# Redesigning a nanobody against a NUDIX domain-containing protein

The target is a NUDIX domain-containing protein from Candidatus Jorgensenbacteria.

Target sequence: MKQFTAVRSVIFHRDKILIIRESMRYAGGTQKGKYDFPGGKIEPGEQYDDAVKREVFEETGLRVKVGKPFHVGEWRPEINGERIQIIGIFFECSLSGDSEVKLSSAHDAYKWIEPEEYKQHNITEETERAFKAYLLK

Starting nanobody, numbered sequentially rather than by an antibody scheme: QVQLQESGGGLVQPGGSLRLSCAASGSDISRKVAGWYRQAPGKQREPVAISYSSGSTSYAEPVKGRFTISRDNAQNKVYLQMNSLKPEDTAVYYCWLYDYSTLTDSWGQGTQVTVSS

This is the structural model for those sequences.
Amino acid sequence: MKQFTAVRSVIFHRDKILIIRESMRYAGGTQKGKYDFPGGKIEPGEQYDDAVKREVFEETGLRVKVGKPFHVGEWRPEINGERIQIIGIFFECSLSGDSEVKLSSAHDAYKWIEPEEYKQHNITEETERAFKAYLLK
Amino acid sequence: QVQLQESGGGLVQPGGSLRLSCAASGSDISRKVAGWYRQAPGKQREPVAISYSSGSTSYAEPVKGRFTISRDNAQNKVYLQMNSLKPEDTAVYYCWLYDYSTLTDSWGQGTQVTVSS
């Protein structure tokens, strides 16, 4: 089974956290129509904090400073008929610029939500666990 | 120090084509975001085409299907192929480089593109 490390970004701004929705039309998506944190796999030779900044900018147009890791999650998606293991590391992040979100084609919606209200949104199971971890710290 | 030098601008008739080139020095573009912005007289500078280090691209809606961004990491260059040019494409076109690790932008001097009969 192939293994990957992914980074996820909990971007805090004005008492709210950014969540983004994977497009129903994105061919490479595994969580279509659900909200998640910005993020993705670390590339070979890439520093983990550069991966956070890259994924956030590419997916949302936002520029962030990378703060503390606060949660480790794991999921086993099936991609092209192959099950893979992903270890996800979730980081607190803050804006280093304006707050205007410009989504990539892989995502079709975004929300700035109050962290305590996370259950009111159609989020992935791992995103729910990360919200619980964020609120308990 | 990062330096970006554009070339390939000029005067062209509607429906024509131009290929812009940007040579970067003082920075390796392979792990950076590169792109093209433009500024028409009296308007704000706006993004045109972006090439991400991952190989993904994005385009402003008015240029989709007509413009193609590409990069040559080995030669440290970025290109913008502009086809089916319209008078509305008349602007100064700027090469742009964004470094994730330092959160900094670099800009070229700009090259004029004029689409007129």

All structures and outcomes here are computed predictions about the interface, and none has been tested by experiment.

## Y100G

The first variant strips the side chain from Y100, in the nanobody's CDR3 loop, where the tyrosine lies against the target's K53 and R54. The result is a large predicted loss, and the starting sequence remains the working design.

With glycine here, the nanobody cannot be placed reliably on the target. Lysine and arginine have long stems that an aromatic ring can rest on, so the replacement probably costs useful packing. It may also loosen the loop.

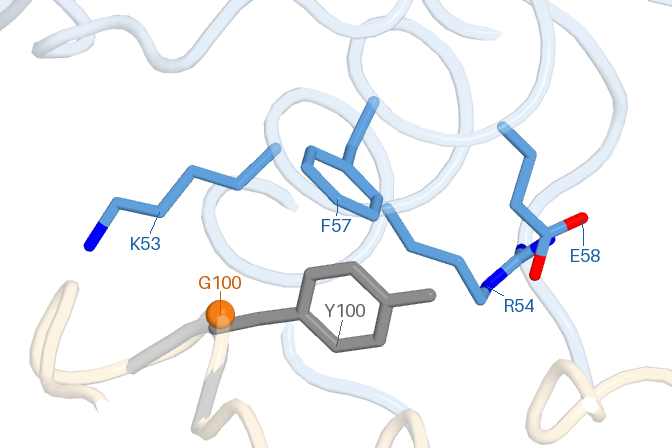
Y100G laid onto the earlier design's pose, with the old side chain in gray, the new residue in orange and target residues K53, R54, F57 and E58 in blue. The close-ups each come from a single predicted structure, whose polar contacts are dashed; some don't hold up in repeat predictions, and the text doesn't count them.

## Y98V and Y100R

Two CDR3 tyrosines change together: Y98, which touches the target's F57 and R63, becomes valine, and Y100, beside K53 and R54, becomes arginine. This variant is far inferior by the score and is dropped.

No dependable binding pose emerges. Valine has much less reach than tyrosine, and arginine would bring a positive charge to positive neighbours. Either could hurt, and their effects cannot be separated here.

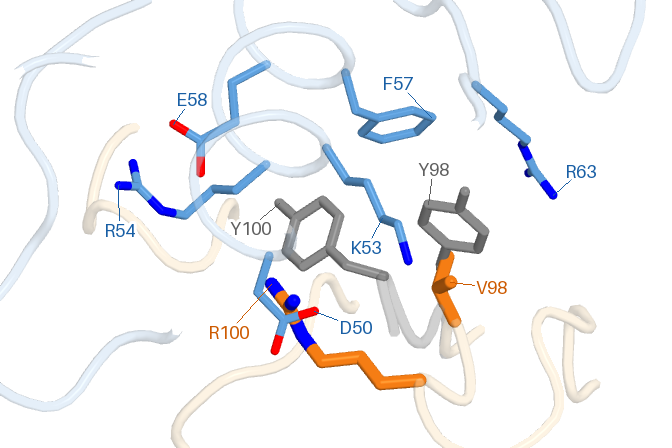
Y98V and Y100R laid onto the earlier design's pose, near target residues including K53, R54, F57 and R63.

## D105E

The binder's D105, also in CDR3, forms a salt bridge with the target's R63. Glutamate keeps the negative charge and adds a carbon to the side chain. The replacement brings a predicted loss, so aspartate stays.

The modelled complex becomes uncertain. Charge alone is apparently not enough, perhaps because the shorter aspartate holds its carboxylate at a better distance from the arginine.

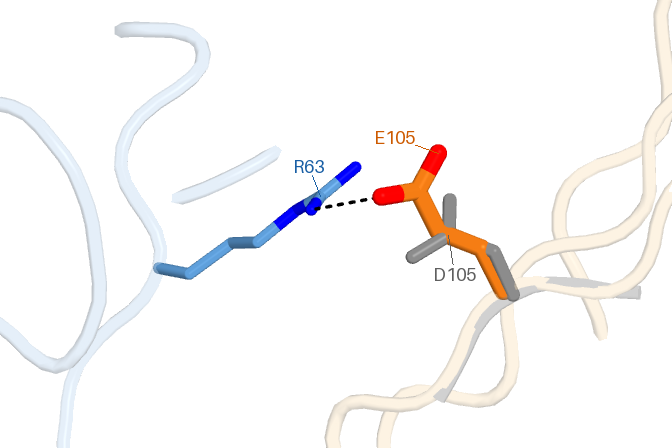
D105E beside the target's R63.

## Y100P

Proline now takes the place of the binder's Y100, the ring resting on the target's K53 and R54. By the score, the variant is inferior to the working design.

Its position on the target is unresolved. Proline restricts the backbone, but its small ring probably cannot cover the surface that tyrosine does, and it may bend the loop differently.

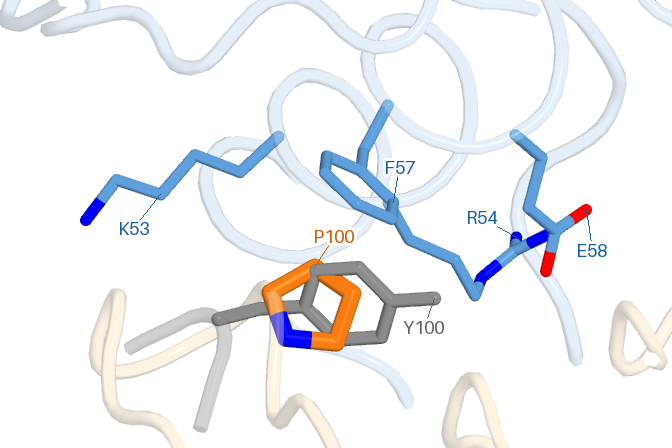
Y100P with target residues K53, R54, F57 and E58.

## Y100I

Isoleucine puts a branched hydrocarbon at binder position 100, where tyrosine meets the target's K53 and R54. This is another predicted loss, and Y100 is retained.

Again there is no trustworthy pose to inspect. The result suggests that being hydrophobic does not suffice here, and that tyrosine's flat shape, length or polar tip matters.

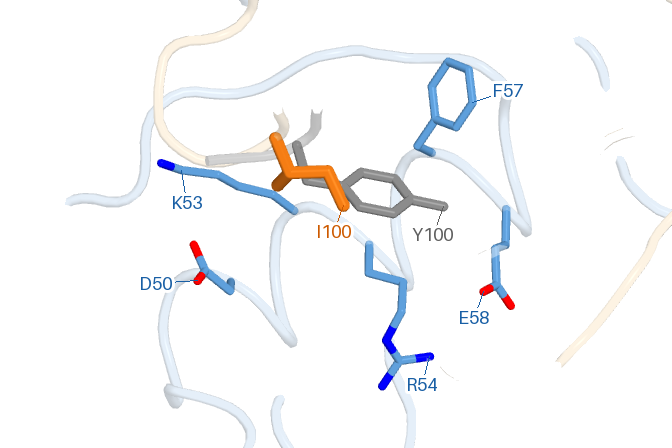
Y100I among target residues D50, K53, R54, F57 and E58.

## S54Y and S56N

In the binder's CDR2, S54 becomes tyrosine and S56 becomes asparagine. S54 hydrogen-bonds to the target's E58, while S56 has no consistent partner. The pair is superior by the score, and both replacements enter the working design.

Y54 gives up the hydrogen bond and settles against the target's E43, E46 and R54, while N56 just grazes E58. The ring's broader reach is a plausible source of the gain, although this variant alone cannot divide the credit.

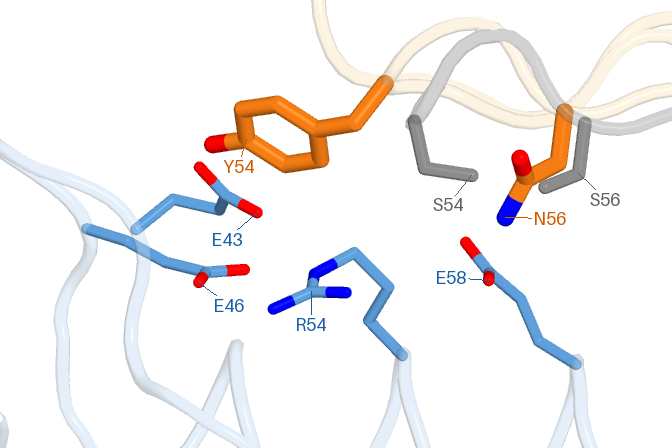
S54Y and S56N with target residues E43, E46, R54 and E58.

## Y52L

Nearby in CDR2, Y52 lies across the target's F57 and E58. Replacing it with leucine gives a predicted loss, and the tyrosine stays.

L52 still touches E58 but no longer meets F57. Aromatic rings pack well against one another, and losing that pairing is the likely cost.

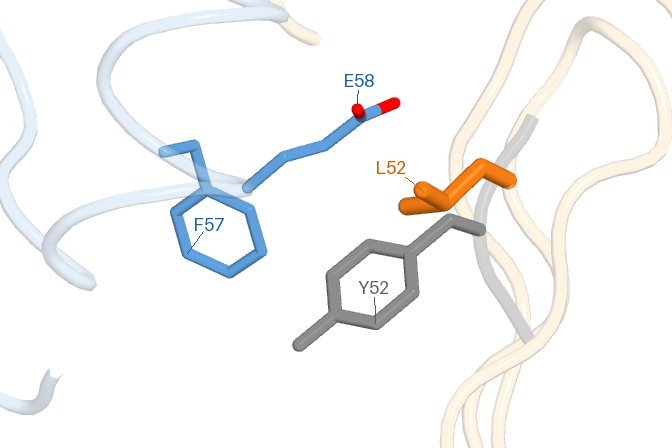
Y52L next to the target's F57 and E58.

## Y54S

This variant returns the binder's Y54 to serine while keeping N56, removing the ring that contacts the target's E43, E46 and R54. It is inferior by the score, so Y54 remains.

Serine recovers its hydrogen bond to E58 but loses the wider packing. Because only position 54 changes, the comparison shows that tyrosine contributes in its own right, presumably because the surface it covers is worth more than that bond.

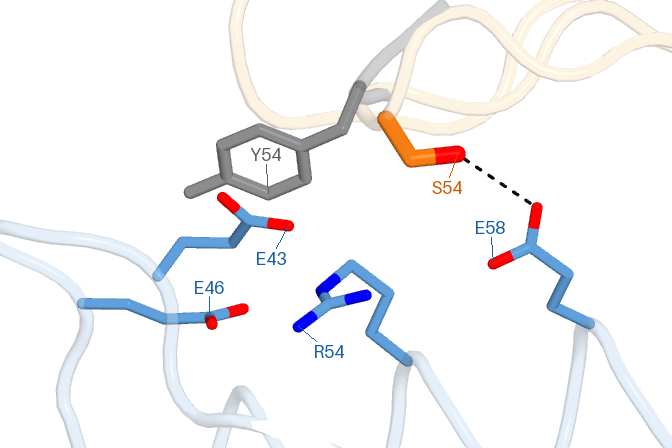
Y54S with target residues E43, E46, R54 and E58.

## L103Y

L103, in CDR3, only brushes the target's K53, R63, V64, K65 and S96. Putting tyrosine there leaves the design essentially level by the score, and the working design keeps leucine.

Y103 hydrogen-bonds to the backbone of V64 and rests against V64 and S96. These closer contacts do not explain the flat result: an interface can look fuller without any predicted benefit.

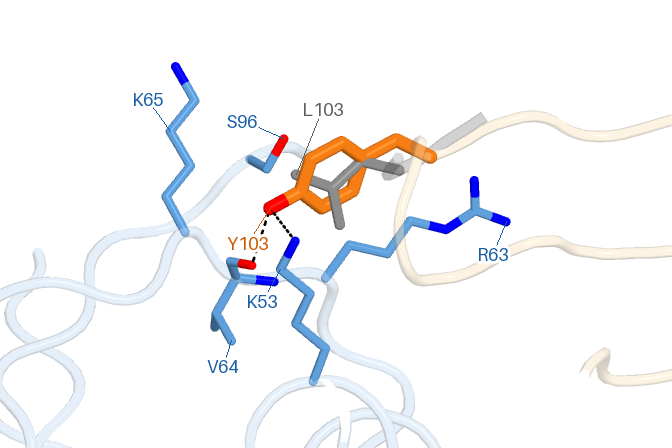
L103Y near target residues K53, R63, V64, K65 and S96.

## V33S and D105S

Serine replaces both V33 in CDR1, which touches the target's F57, and D105 in CDR3, the salt-bridge partner of the target's R63. A large predicted loss follows, and neither replacement is kept.

The nanobody has no well-defined placement. Serine cannot supply aspartate's charge, which makes the salt bridge a reasonable suspect, but a polar group beside F57 could also play a part.

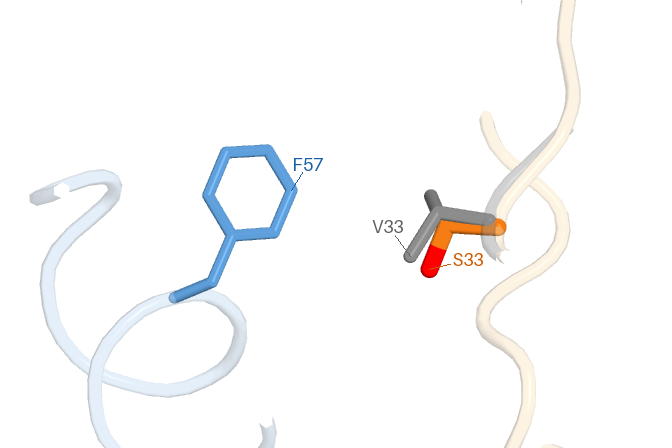
V33S laid onto the earlier design's pose, beside the target's F57.

## Y52I

Isoleucine is substituted for the binder's Y52, whose ring contacts the target's F57 and E58. The working design is superior by the score and stays as it is.

I52 touches the target's R54 in place of its former partners, and elsewhere the binder's L103 comes to rest on K65. As with leucine, an aliphatic side chain at position 52 loses F57, which supports the idea that a ring is needed to reach it.

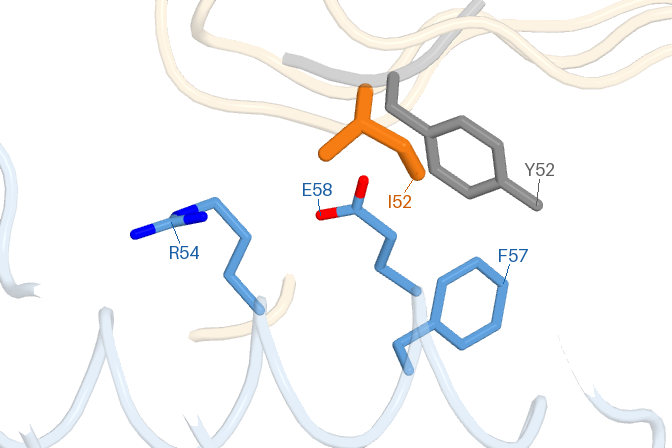
Y52I with target residues R54, F57 and E58.

## Y54R and L103K

Here the binder acquires two positive charges. Arginine replaces Y54, which lies against the target's E43, E46 and R54, and lysine replaces L103, loosely adjacent to K53, R63, V64, K65 and S96. The variant is far inferior by the score and is discarded.

No reliable complex is predicted. Arginine might suit the glutamates, but it would also sit near the target's own R54, while lysine would face an already positive patch. Repulsion and the missing ring are both plausible causes, and neither replacement can be singled out.

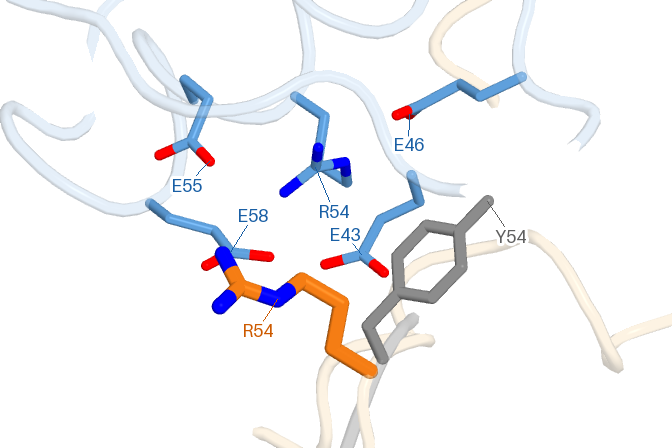
Y54R laid onto the earlier design's pose, with target residues E43, E46, R54, E55 and E58.

## Y100F

In the current working design, the binder's Y100 contacts the target's D50 as well as K53 and R54. Phenylalanine removes only its hydroxyl. The outcome is a predicted loss, so tyrosine holds its place.

F100 still lies on K53 and R54, adds F57 and hydrogen-bonds to K53 through its own backbone, but the D50 contact disappears. The hydroxyl therefore seems to matter, possibly by extending the ring toward that acidic residue.

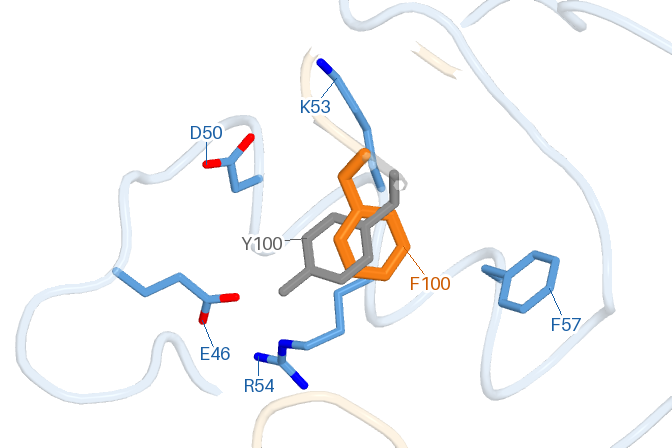
Y100F among target residues E46, D50, K53, R54 and F57.

## L103N

The binder's L103, with its glancing contacts to the target's K53, R63, V64, K65 and S96, becomes asparagine. This yields a predicted gain, and N103 joins the working design.

The new residue hydrogen-bonds to R63. A compact, neutral amide probably suits this charged patch better than leucine does. Tyrosine's bond to the V64 backbone brings no comparable benefit, so the choice of partner or the size of the side chain may be what counts.

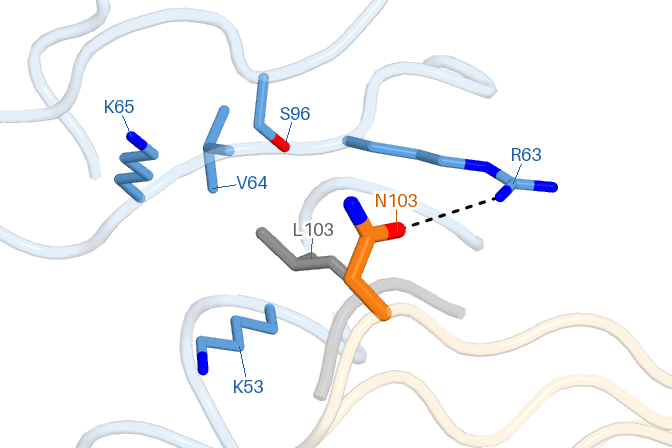
L103N near target residues K53, R63, V64, K65 and S96.

## N56S

By now the binder's N56 both touches the target's E58 and hydrogen-bonds to it. Restoring the original serine makes the design inferior by the score, and asparagine is retained.

S56 makes only faint contact with E58, probably because it is too short to sustain the bond. In this background, then, the second of the paired CDR2 replacements also makes its own contribution.

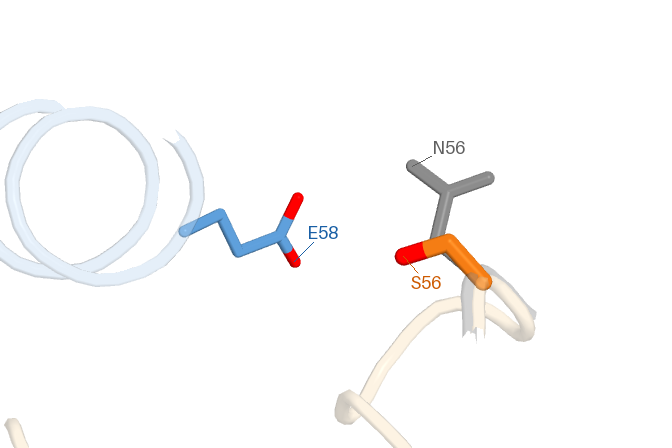
N56S beside the target's E58.

## V33A

Alanine trims the binder's V33, the CDR1 residue that sits against the target's F57. The variant is superior by the score and becomes the working design.

A33 scarcely reaches F57, while the binder's Y100 now packs against that ring. A smaller side chain may leave room for F57 and the tyrosine to fit together. It also suggests that lost bulk at position 33 is not, by itself, the trouble with the earlier double serine variant.

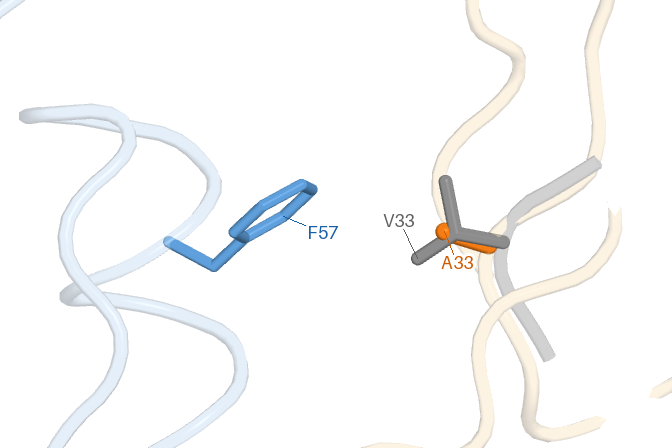
V33A beside the target's F57.

## Y98I

The binder's Y98 spans the target's F57 and R63, and this variant changes it to isoleucine. The predicted loss is large, so Y98 stays.

I98 keeps R63 but loses F57. New hydrogen bonds appear elsewhere, from the backbone of the binder's Y100 to K53 and from its N103 to the backbone of V64, yet they do not compensate. As at position 52, aromatic contact with F57 appears hard to replace.

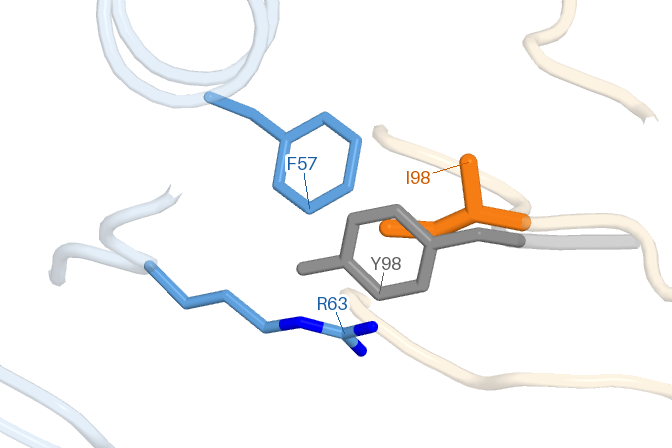
Y98I with the target's F57 and R63.

## D105W

Tryptophan, large and uncharged, replaces the binder's D105, which pairs with the target's R63. By the score this variant is far inferior, and it is not carried forward.

W105 lies against F57, and the salt bridge is gone. Extra packing apparently cannot stand in for that charge pair. Together with the glutamate result, this points to a need for both negative charge and short reach.

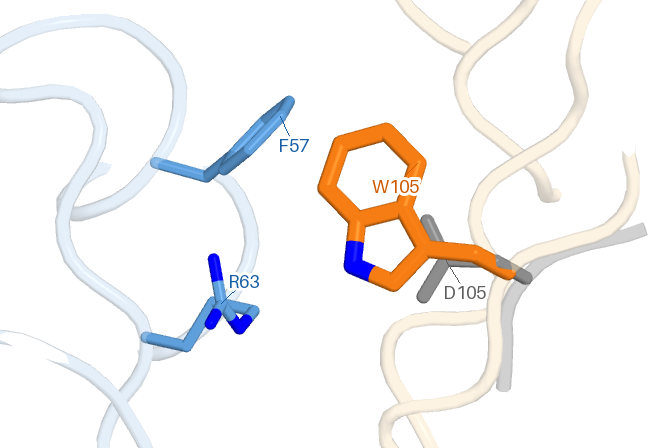
D105W with the target's F57 and R63.

## The resulting design

The best design overall carries V33A, S54Y, S56N and L103N, and it is far superior to the starting nanobody by the score.

Final sequence: QVQLQESGGGLVQPGGSLRLSCAASGSDISRKAAGWYRQAPGKQREPVAISYSYGNTSYAEPVKGRFTISRDNAQNKVYLQMNSLKPEDTAVYYCWLYDYSTNTDSWGQGTQVTVSS

Its interface is predicted with confidence and includes a hydrogen bond from the binder's R31 to the backbone of the target's G45. The bond from N103 to R63, seen when that replacement is introduced, is not among the final model's main contacts.

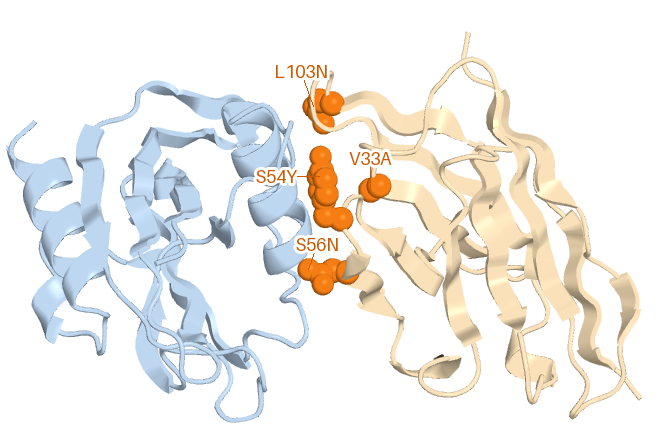
The whole final complex, with the target in pale blue, the binder in pale orange and the side chains that differ from the start as orange spheres.

## What this target wants from a binder

The predictions favor aromatic rings around the target's F57, supplied by the binder's Y52, W96, Y98 and Y100. Aliphatic replacements at 52, 98 and 100 all bring predicted losses, while W96 is untested. Position 100, which also covers the target's K53 and R54, prefers tyrosine even to phenylalanine. Beside these rings, small alanine is favored over valine at 33, and tyrosine at 54 extends the interface to the target's E43, E46 and R54.

The favored polar contacts depend on length as well as chemistry. Aspartate at binder position 105 pairs with the target's R63, asparagine at 56 reaches E58, and the backbone of S101 bonds to K53. At 103, compact and neutral asparagine does best among the residues tried.

The models argue against removing the interface tyrosines or altering D105. Positive side chains near the target's lysines and arginines also look risky, though that evidence comes only from paired replacements. Added contacts elsewhere do not make up for losing a ring on F57 or the salt bridge to R63.